The target is a glyoxalase-like domain-containing protein.

Target sequence: MERFPDIEIYLAVADVDAITQWLRQALDDNTLTLNRAGKGIWRGRTTDAERSIGIMLVERAADGYASLWFDCDATPWLRDADCARDAARELGCEARCSLGGWQPGDDPDRFWQVTPDGRESTIEWPDSGR

Starting minibinder: QDVIVRFSNPGRVRLFDADDGALIHARVRAWQEGALLKVRARFQDGRRLEVSYDPATRAPTATLDGRPVSAYAEGDRIYVE

Predicted complex (target, then binder):
Amino acid sequence: MERFPDIEIYLAVADVDAITQWLRQALDDNTLTLNRAGKGIWRGRTTDAERSIGIMLVERAADGYASLWFDCDATPWLRDADCARDAARELGCEARCSLGGWQPGDDPDRFWQVTPDGRESTIEWPDSGR
Amino acid sequence: QDVIVRFSNPGRVRLFDADDGALIHARVRAWQEGALLKVRARFQDGRRLEVSYDPATRAPTATLDGRPVSAYAEGDRIYVE
């Protein structure tokens, strides 16, 4: 199973404090903070110089969902879906992520959905154009 | 103003501002159409970037809201005006 070069998930609820607490545990960094970097945009970076992970949270990134991005492959998650599972469980909210990869015939609007109770499925999430 | 479209295995596409290297937050879709890699991105202001890239020839084309814009490939990146 191939490790993704970065991680991106979408979250139904942008609770910055809850996300910060979860990430402190998940990234093993009790001092981690997310700092406002613009309207609805938050950035952080883990403090371990040998394992530095940049973090970006955008509160209303797509159809009211927040996006959460980690800029490298040093996270504990192999793929976006692993992060989405952890987020959904720990934050108690729906998470979505891309399926990764592309092949002839793949539907670019298909995403993976994880519900707060742990159900997982493929969903259609088109670009709304609005 | 200029955008970098970066391709990473396994099939990851990210957009960056060419001036400061910051992630451009956009709704991005990528897929393969025959031999071509295709990218569609909708920026927060509603504009739509579309990129078509042939890895064999390393010849990208790009449009912004349907208007052709300059694009060239270098390494794992496509630079768009």
């Amino acid at each position: 199973m191939e490790r993704f070069p970065d991680i991106e998930i979408y979250l139904a609820v942008a609770d910055v404090d809850a996300i910060t607490q979860w990430l402190r545990q998940a990234l093993d960094d009790n001092t981690l903070t997310l700092n406002r970097a613009g309207k609805g945009i938050w950035r952080g970076r883990t403090t371990d110089a040998e394992r530095s992970i940049g973090i970006m949270l955008v509160e209303r990134a797509a159809d009211g969902y927040a996006s959460l991005w980690f800029d490298c492959d040093a996270t504990p998650w192999l793929r976006d879906a692993d992060c989405a599972r952890d987020a959904a469980r720990e934050l108690g909210c729906e998470a979505r992520c891309s399926l990764g990869g592309w092949q002839p015939g793949d539907d670019p609007d298909r995403f993976w959905q994880v519900t707060p109770d742990g159900r997982e499925s493929t969903i259609e999430w088109p670009d709304s154009g609005r | 103003q200029d955008v970098i479209v970066r391709f990473s295995n396994p099939g990851r596409v990210r957009l960056f501002d060419a001036d400061d290297g910051a992630l451009i937050h956009a709704r991005v879709r990528a897929w393969q159409e025959g031999a071509l890699l295709k990218v569609r991105a909708r920026f927060q202001d509603g504009r739509r970037l579309e990129v078509s890239y042939d890895p064999a020839t390393r010849a990208p084309t790009a449009t912004l809201d349907g208007r052709p814009v300059s694009a060239y490939a270098e390494g794992d990146r496509i630079y768009v005006e």

All structures and binding effects here are computed rather than measured, and may be mistaken.

The first variant makes the change L23P in a binder loop, where leucine rests against target Met56 and Trp69. With L23P, affinity is predicted to increase. Proline keeps both partners and adds target Arg43, perhaps because its ring stiffens the loop in a suitable shape. The change is carried forward.

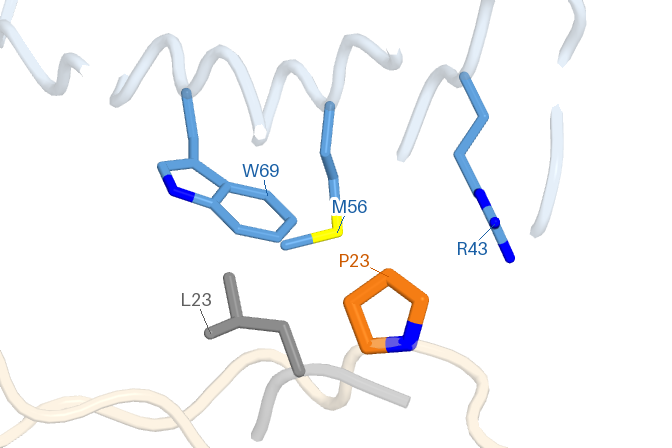
L23P beside target Arg43, Met56 and Trp69, with the old side chain gray, the new one orange and target residues blue. Each close-up shows one of several predicted models, with close polar atoms joined by dashes; only those that persist from model to model count as bonds in the text.

V13T replaces a valine on the binder's second strand that touches target Trp102. Under this change, modelled binding is worse. Threonine makes no lasting target contact, and its hydroxyl may be unwelcome in a nonpolar spot. Valine stays.

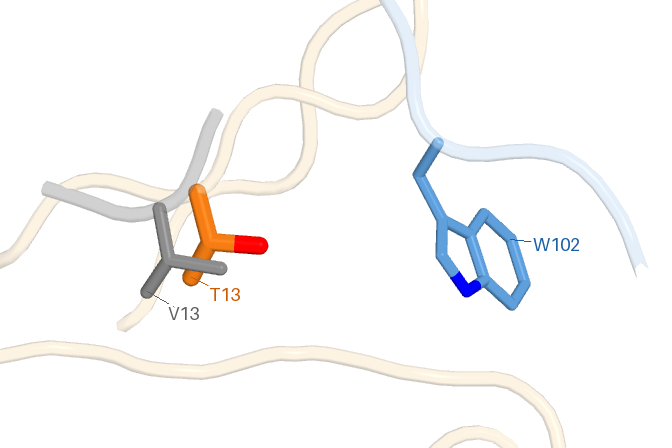
V13T beside target Trp102.

Next come G11A, F16V, H25G and A56T. The binder's Gly11 backbone hydrogen-bonds to target Trp102, Phe16 meets target Trp69, His25 meets target Val58 and Ala61, and Ala56 has no regular partner. Placed in the best design so far, the set seems highly unfavorable to predicted binding. No reliable pose emerges, so I can only suspect the loss of two rings or of glycine's flexibility. The set is dropped.

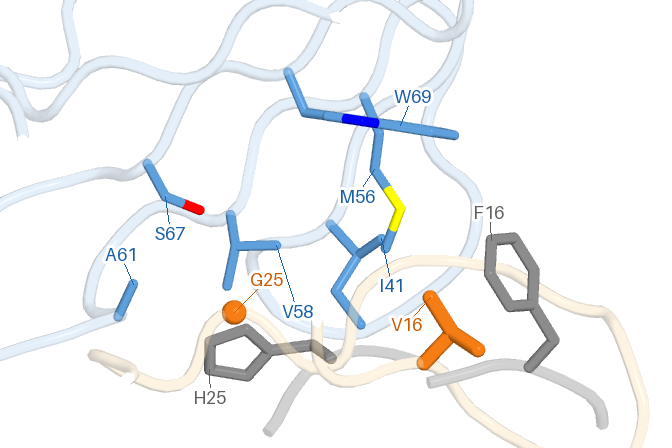
H25G and F16V near target Val58, Ala61 and Trp69.

P10E, G11N, P23E and Q44E all fall in binder loops. Pro10 and Gly11 hold target Phe4, Gly101 and Trp102, Pro23 covers the target's Met56 patch, and Gln44 grazes target Lys39 and Ile41. Introduce these and you get a steep decline in predicted binding. The binder cannot be placed with confidence; possibly three new glutamates repel an already acidic site. None is kept.

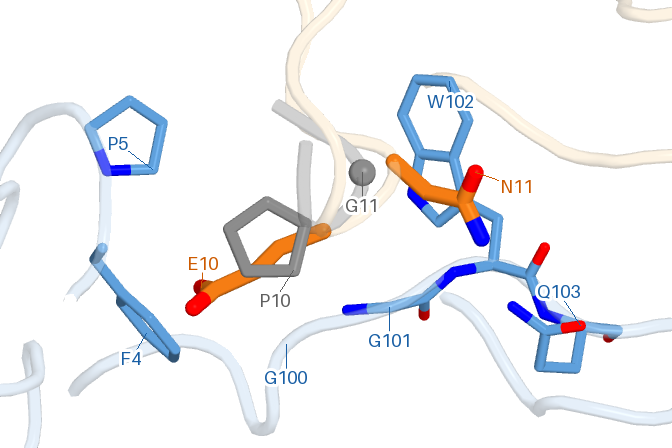
P10E and G11N, laid onto the earlier pose, near target Phe4, Gly101 and Trp102.

V13A shortens the valine against target Trp102, while A22T alters a loop residue brushing target Arg43. Adding both is expected to make binding tighter. Ala13 lets go of the tryptophan and Thr22 still only brushes the arginine, but binder Ser8 gains hydrogen bonds to target Asp6 and Trp102. Both changes stay, though neither can be credited alone. Losing the valine's contact was probably not the whole problem with V13T.

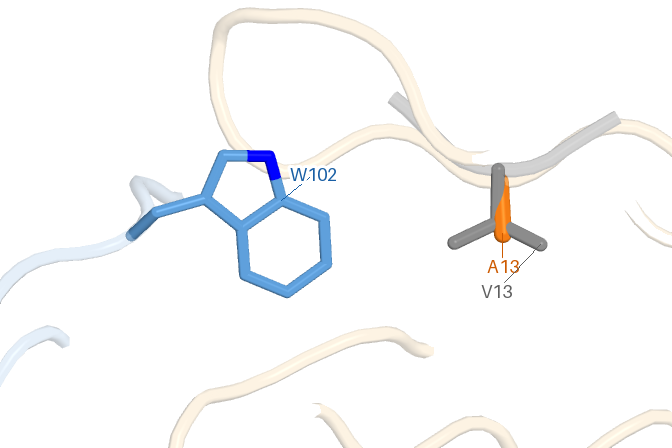
V13A beside target Trp102.

G11A, H25L and Q32I alter the glycine skimming target Gly100 to Trp102, the histidine on target Val58 and Ala61, and a third-strand glutamine on target Trp102. With these, computed affinity falls sharply. Ala11 and Ile32 both contact the tryptophan, and Leu25 trades target Ala61 for Ile41, but binder Arg42 loses its salt bridge to target Asp127. Crowding at position 11 may contribute, and the variant is set aside.

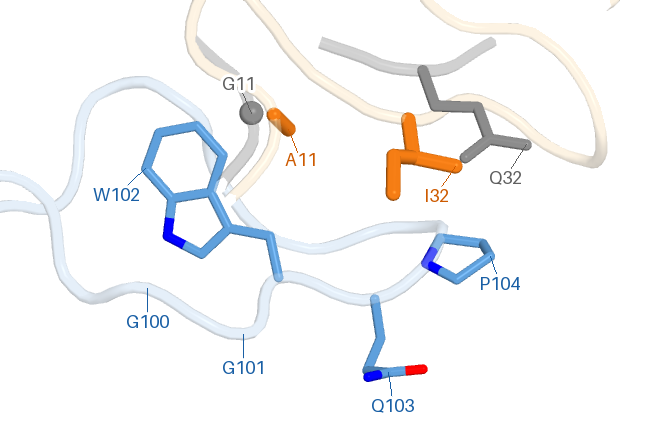
Q32I and G11A along target Gly100 to Pro104.

S8A, Q32R and R40F replace a serine hydrogen-bonded to target Asp6, the glutamine on target Trp102, and a fourth-strand arginine paired with target Asp127. Under these changes, predicted binding is much worse. Arg32 touches target Trp102 and Pro104, and Phe40 lies along target Asp127 to Gly129. Both aspartates lose a polar partner, which packing probably cannot replace. All three changes are discarded.

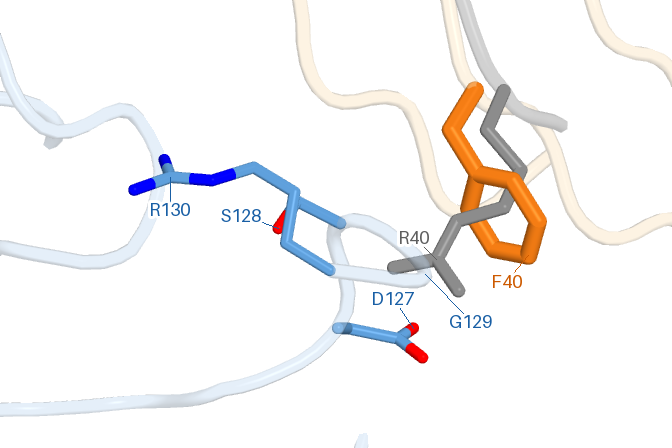
R40F along target Asp127 to Arg130.

R27W stands alone, replacing a third-strand arginine that bridges target Asp63 and Asp127. In the model, it seems unfavorable to binding. Tryptophan reaches target Tyr10 and Trp125 but forfeits both salt bridges, suggesting that charge matters more here than covered surface. Arginine stays.

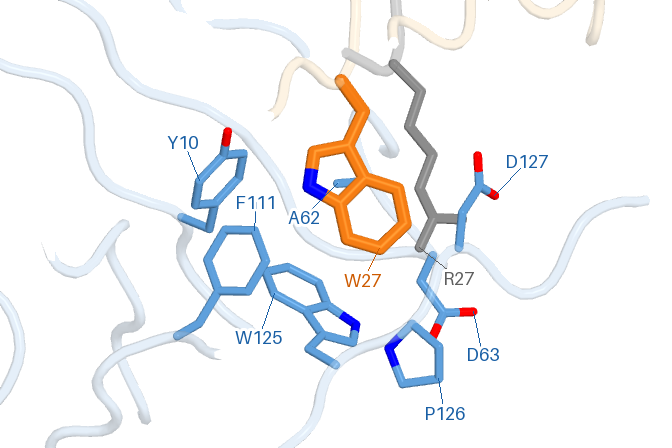
R27W among target Tyr10, Asp63, Trp125 and Asp127.

In D2R, N9R and L37I, binder Asp2 has no lasting target contact, Asn9 on the first strand makes only glancing ones, and Leu37 leans on target Trp102. Introduce the trio and you get an improvement in predicted binding. Arg2 remains free and Ile37 keeps the tryptophan. Arg9 lies across target Phe4 and Pro5, pairs with target Asp80, and hydrogen-bonds to target Ser98 and Gly100. Its reach makes it the likeliest contributor, although it is not tested alone. All three carry forward.

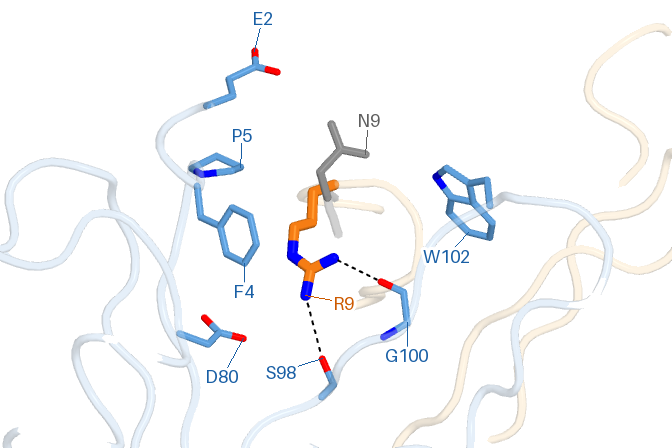
N9R among target Phe4, Pro5, Asp80, Ser98 and Gly100.

P10Y, G11I, R12K and Q32F change three binder residues around target Trp102, plus the arginine bridging target Asp6 and Asp80. Adding them is expected to make binding far weaker. Lys12 preserves both bridges, and Tyr10 and Phe32 still meet the tryptophan. Ile11, however, takes over target Phe4 and Pro5 from binder Arg9, so bulk may be distorting the loop. The set is dropped.

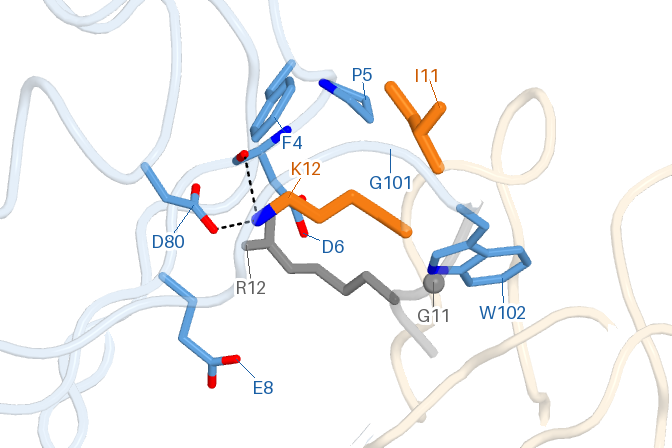
R12K and G11I near target Phe4, Pro5, Asp6 and Asp80.

A13V, H25F, Q32M and G34A involve two binder positions without steady partners, 13 and 34, the histidine on target Val58 and Ala61, and the glutamine on target Trp102. With these, affinity is predicted to rise. Phe25 adds target Tyr10 and Ser67, plausibly because a larger, nonpolar ring fills this patch better. Met32 keeps the tryptophan, Val13 grazes it and Ala34 stays free. All four are kept with the credit unresolved, even though binder Arg9 loses its bridge to target Asp80.

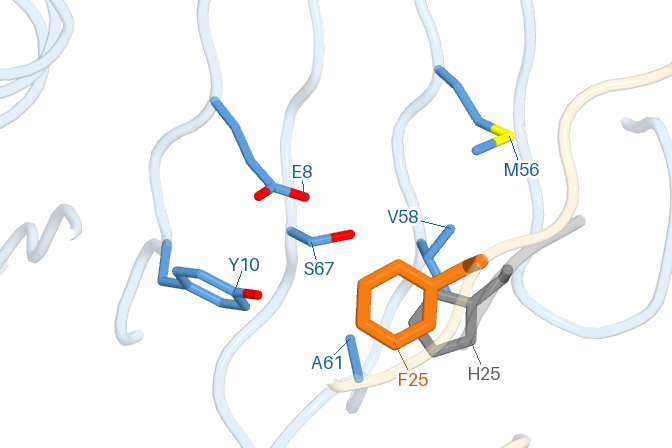
H25F among target Tyr10, Val58, Ala61 and Ser67.

R9N, F25H and M32R replace the arginine on target Phe4 and Pro5, that new phenylalanine, and the methionine on target Trp102. Under these changes, modelled binding is worse. Arg32 extends to target Gln103 and Pro104, but Asn9 makes only slight contact and His25 gives up target Tyr10 and Ser67. Thinner packing is a likely cause, and the best design so far stands.

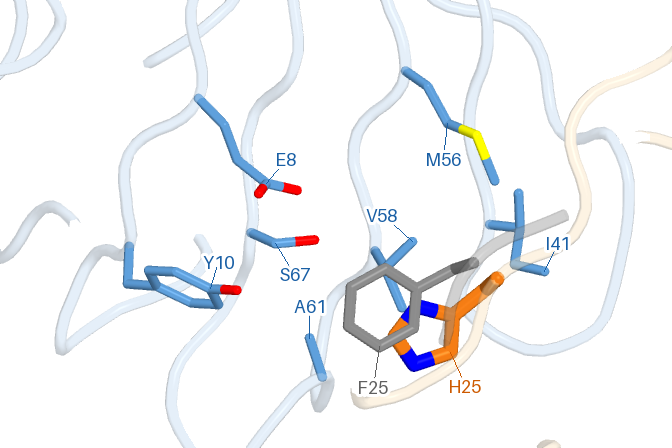
F25H among target Tyr10, Val58, Ala61 and Ser67.

F7R, S8P and G11A affect the first strand and following loop, where Phe7 and, lightly, Gly11 touch target Trp102, and Ser8 bonds to target Asp6. The combination appears strongly unfavorable to computed binding. Arg7 and Ala11 contact the tryptophan, but Pro8 loses the hydrogen bond and binder Arg9 leaves target Phe4 and Pro5. Proline may disrupt the strand, and the missing glycine is again suspect. None is kept.

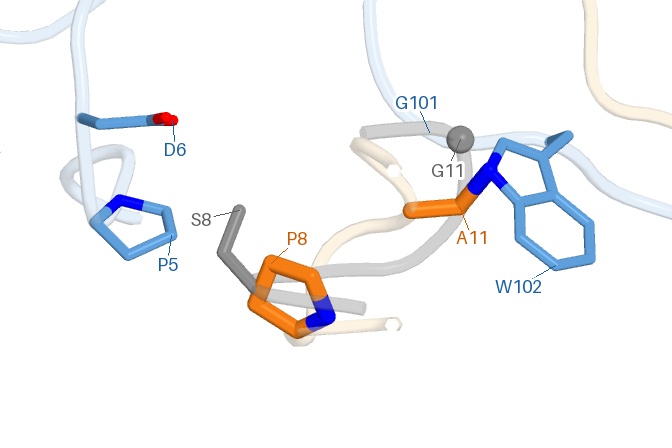
G11A and S8P near target Asp6, Gly101 and Trp102.

F7Y, R9H, R29E and A30N come together. Binder Phe7 and Ala30 flank target Trp102, and Arg9 covers target Phe4 and Pro5. Arg29, on the third strand, pairs with target Asp109 and hydrogen-bonds to the target backbone at Pro108 and Trp125. Introduce these and you get a large decline in predicted binding. The pose shifts: His9 holds on, but Tyr7 and Asn30 largely disengage, and Glu29 merely rests on target Trp102 and Pro108. Charge repulsion from target Asp109 is a plausible cause, and the variant is discarded.

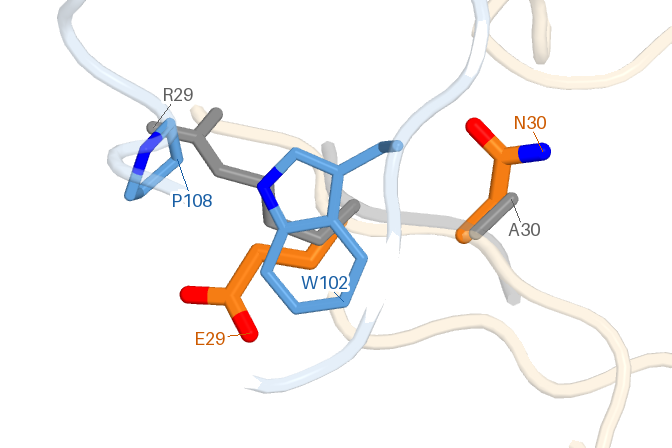
R29E and A30N near target Trp102 and Pro108, with the old binder laid onto the new pose.

F16Y, R29M and A30L change the ring on target Trp69, that same arginine, and the alanine on target Trp102. Adding them is expected to weaken binding greatly. Leu30 keeps its contact, Tyr16 nearly loses its own, and Met29 retains only target Pro108. Methionine has length but no guanidinium, which may explain part of the loss. These are dropped too.

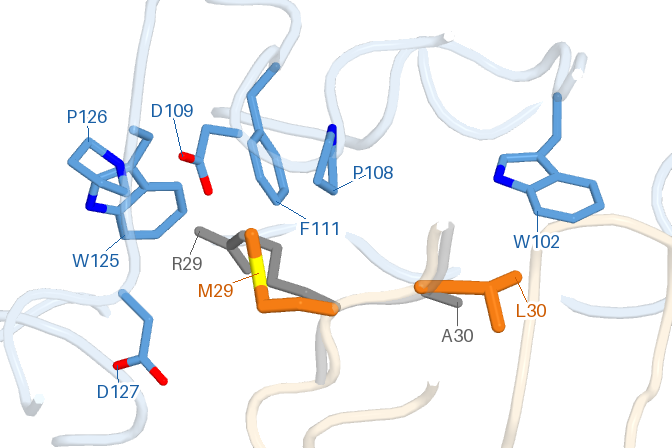
R29M and A30L near target Trp102, Pro108, Asp109 and Trp125.

R29V isolates the arginine that ties together target Pro108, Asp109 and Trp125. With this change, computed affinity drops steeply. Valine reaches only the proline, and binder Arg27 moves toward target Trp125, giving up its bridge to target Asp127. All three replacements at position 29 lose the same polar network, which is probably what makes arginine valuable here. It stays.

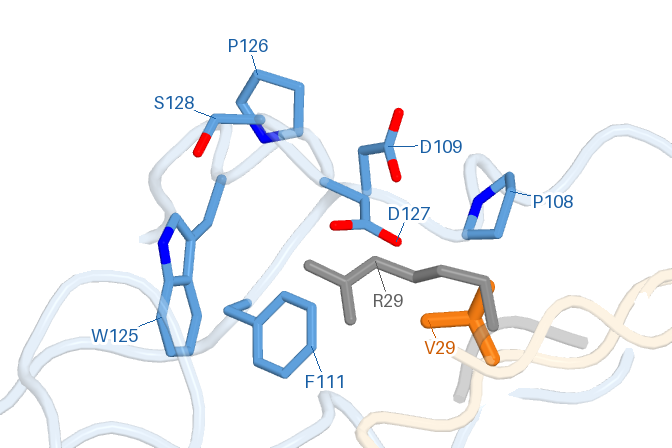
R29V among target Pro108, Asp109, Phe111 and Trp125.

R12I and A30L replace the second-strand arginine bridging target Asp6 and Asp80, and the alanine on target Trp102. Under this pair, predicted binding is far worse. Leu30 still meets the tryptophan, while Ile12 only skims target Ser98. The lost salt bridges are the likely cause, though a cost from Leu30 cannot be excluded. Neither is kept.

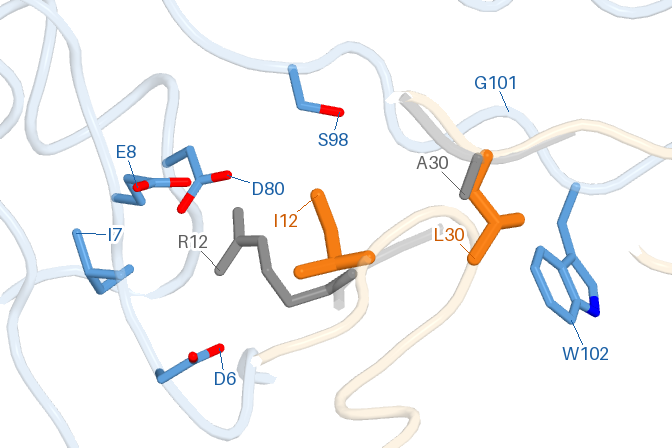
R12I and A30L near target Asp6, Asp80, Ser98 and Trp102.

The best design overall carries D2R, N9R, A22T, L23P, H25F, Q32M, G34A and L37I, with position 13 back to valine. It is predicted to bind far better than the start, through a confidently modelled interface.

Final sequence: QRVIVRFSRPGRVRLFDADDGTPIFARVRAWMEAALIKVRARFQDGRRLEVSYDPATRAPTATLDGRPVSAYAEGDRIYVE

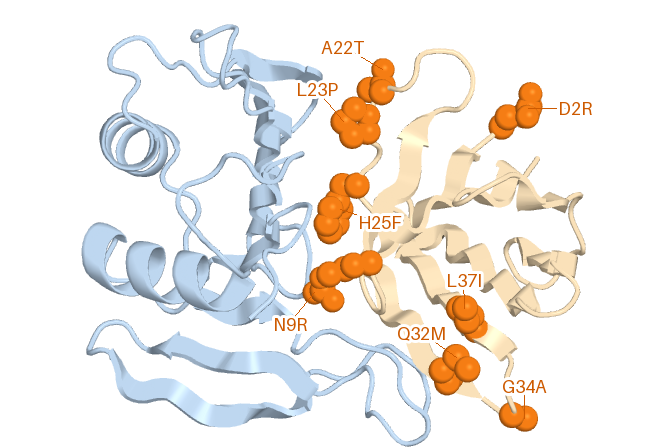
The final complex, with the target pale blue, the binder pale orange and side chains that differ from the start as orange spheres.

The predictions favor a binder that meets this target's acidic groups with long, positive side chains: Arg29 at target Asp109 and the nearby backbone, Arg27 between target Asp63 and Asp127, and Arg12 between target Asp6 and Asp80. Single changes support the first two directly. Around them, the models favor nonpolar packing, with Pro23 and Phe16 on target Trp69, Phe25 by target Tyr10 and Val58, and Phe7, Pro10, Ala30, Met32 and Ile37 around target Trp102. Binder Ser8 supplies a hydrogen bond to target Asp6, and Arg9 a long side chain over target Phe4 and Pro5.

They disfavor trading the anchoring arginines for hydrophobic or acidic residues, and putting threonine at binder position 13. Gly11 also looks best left alone: every variant replacing it is predicted to bind far worse, although each carries other changes as well.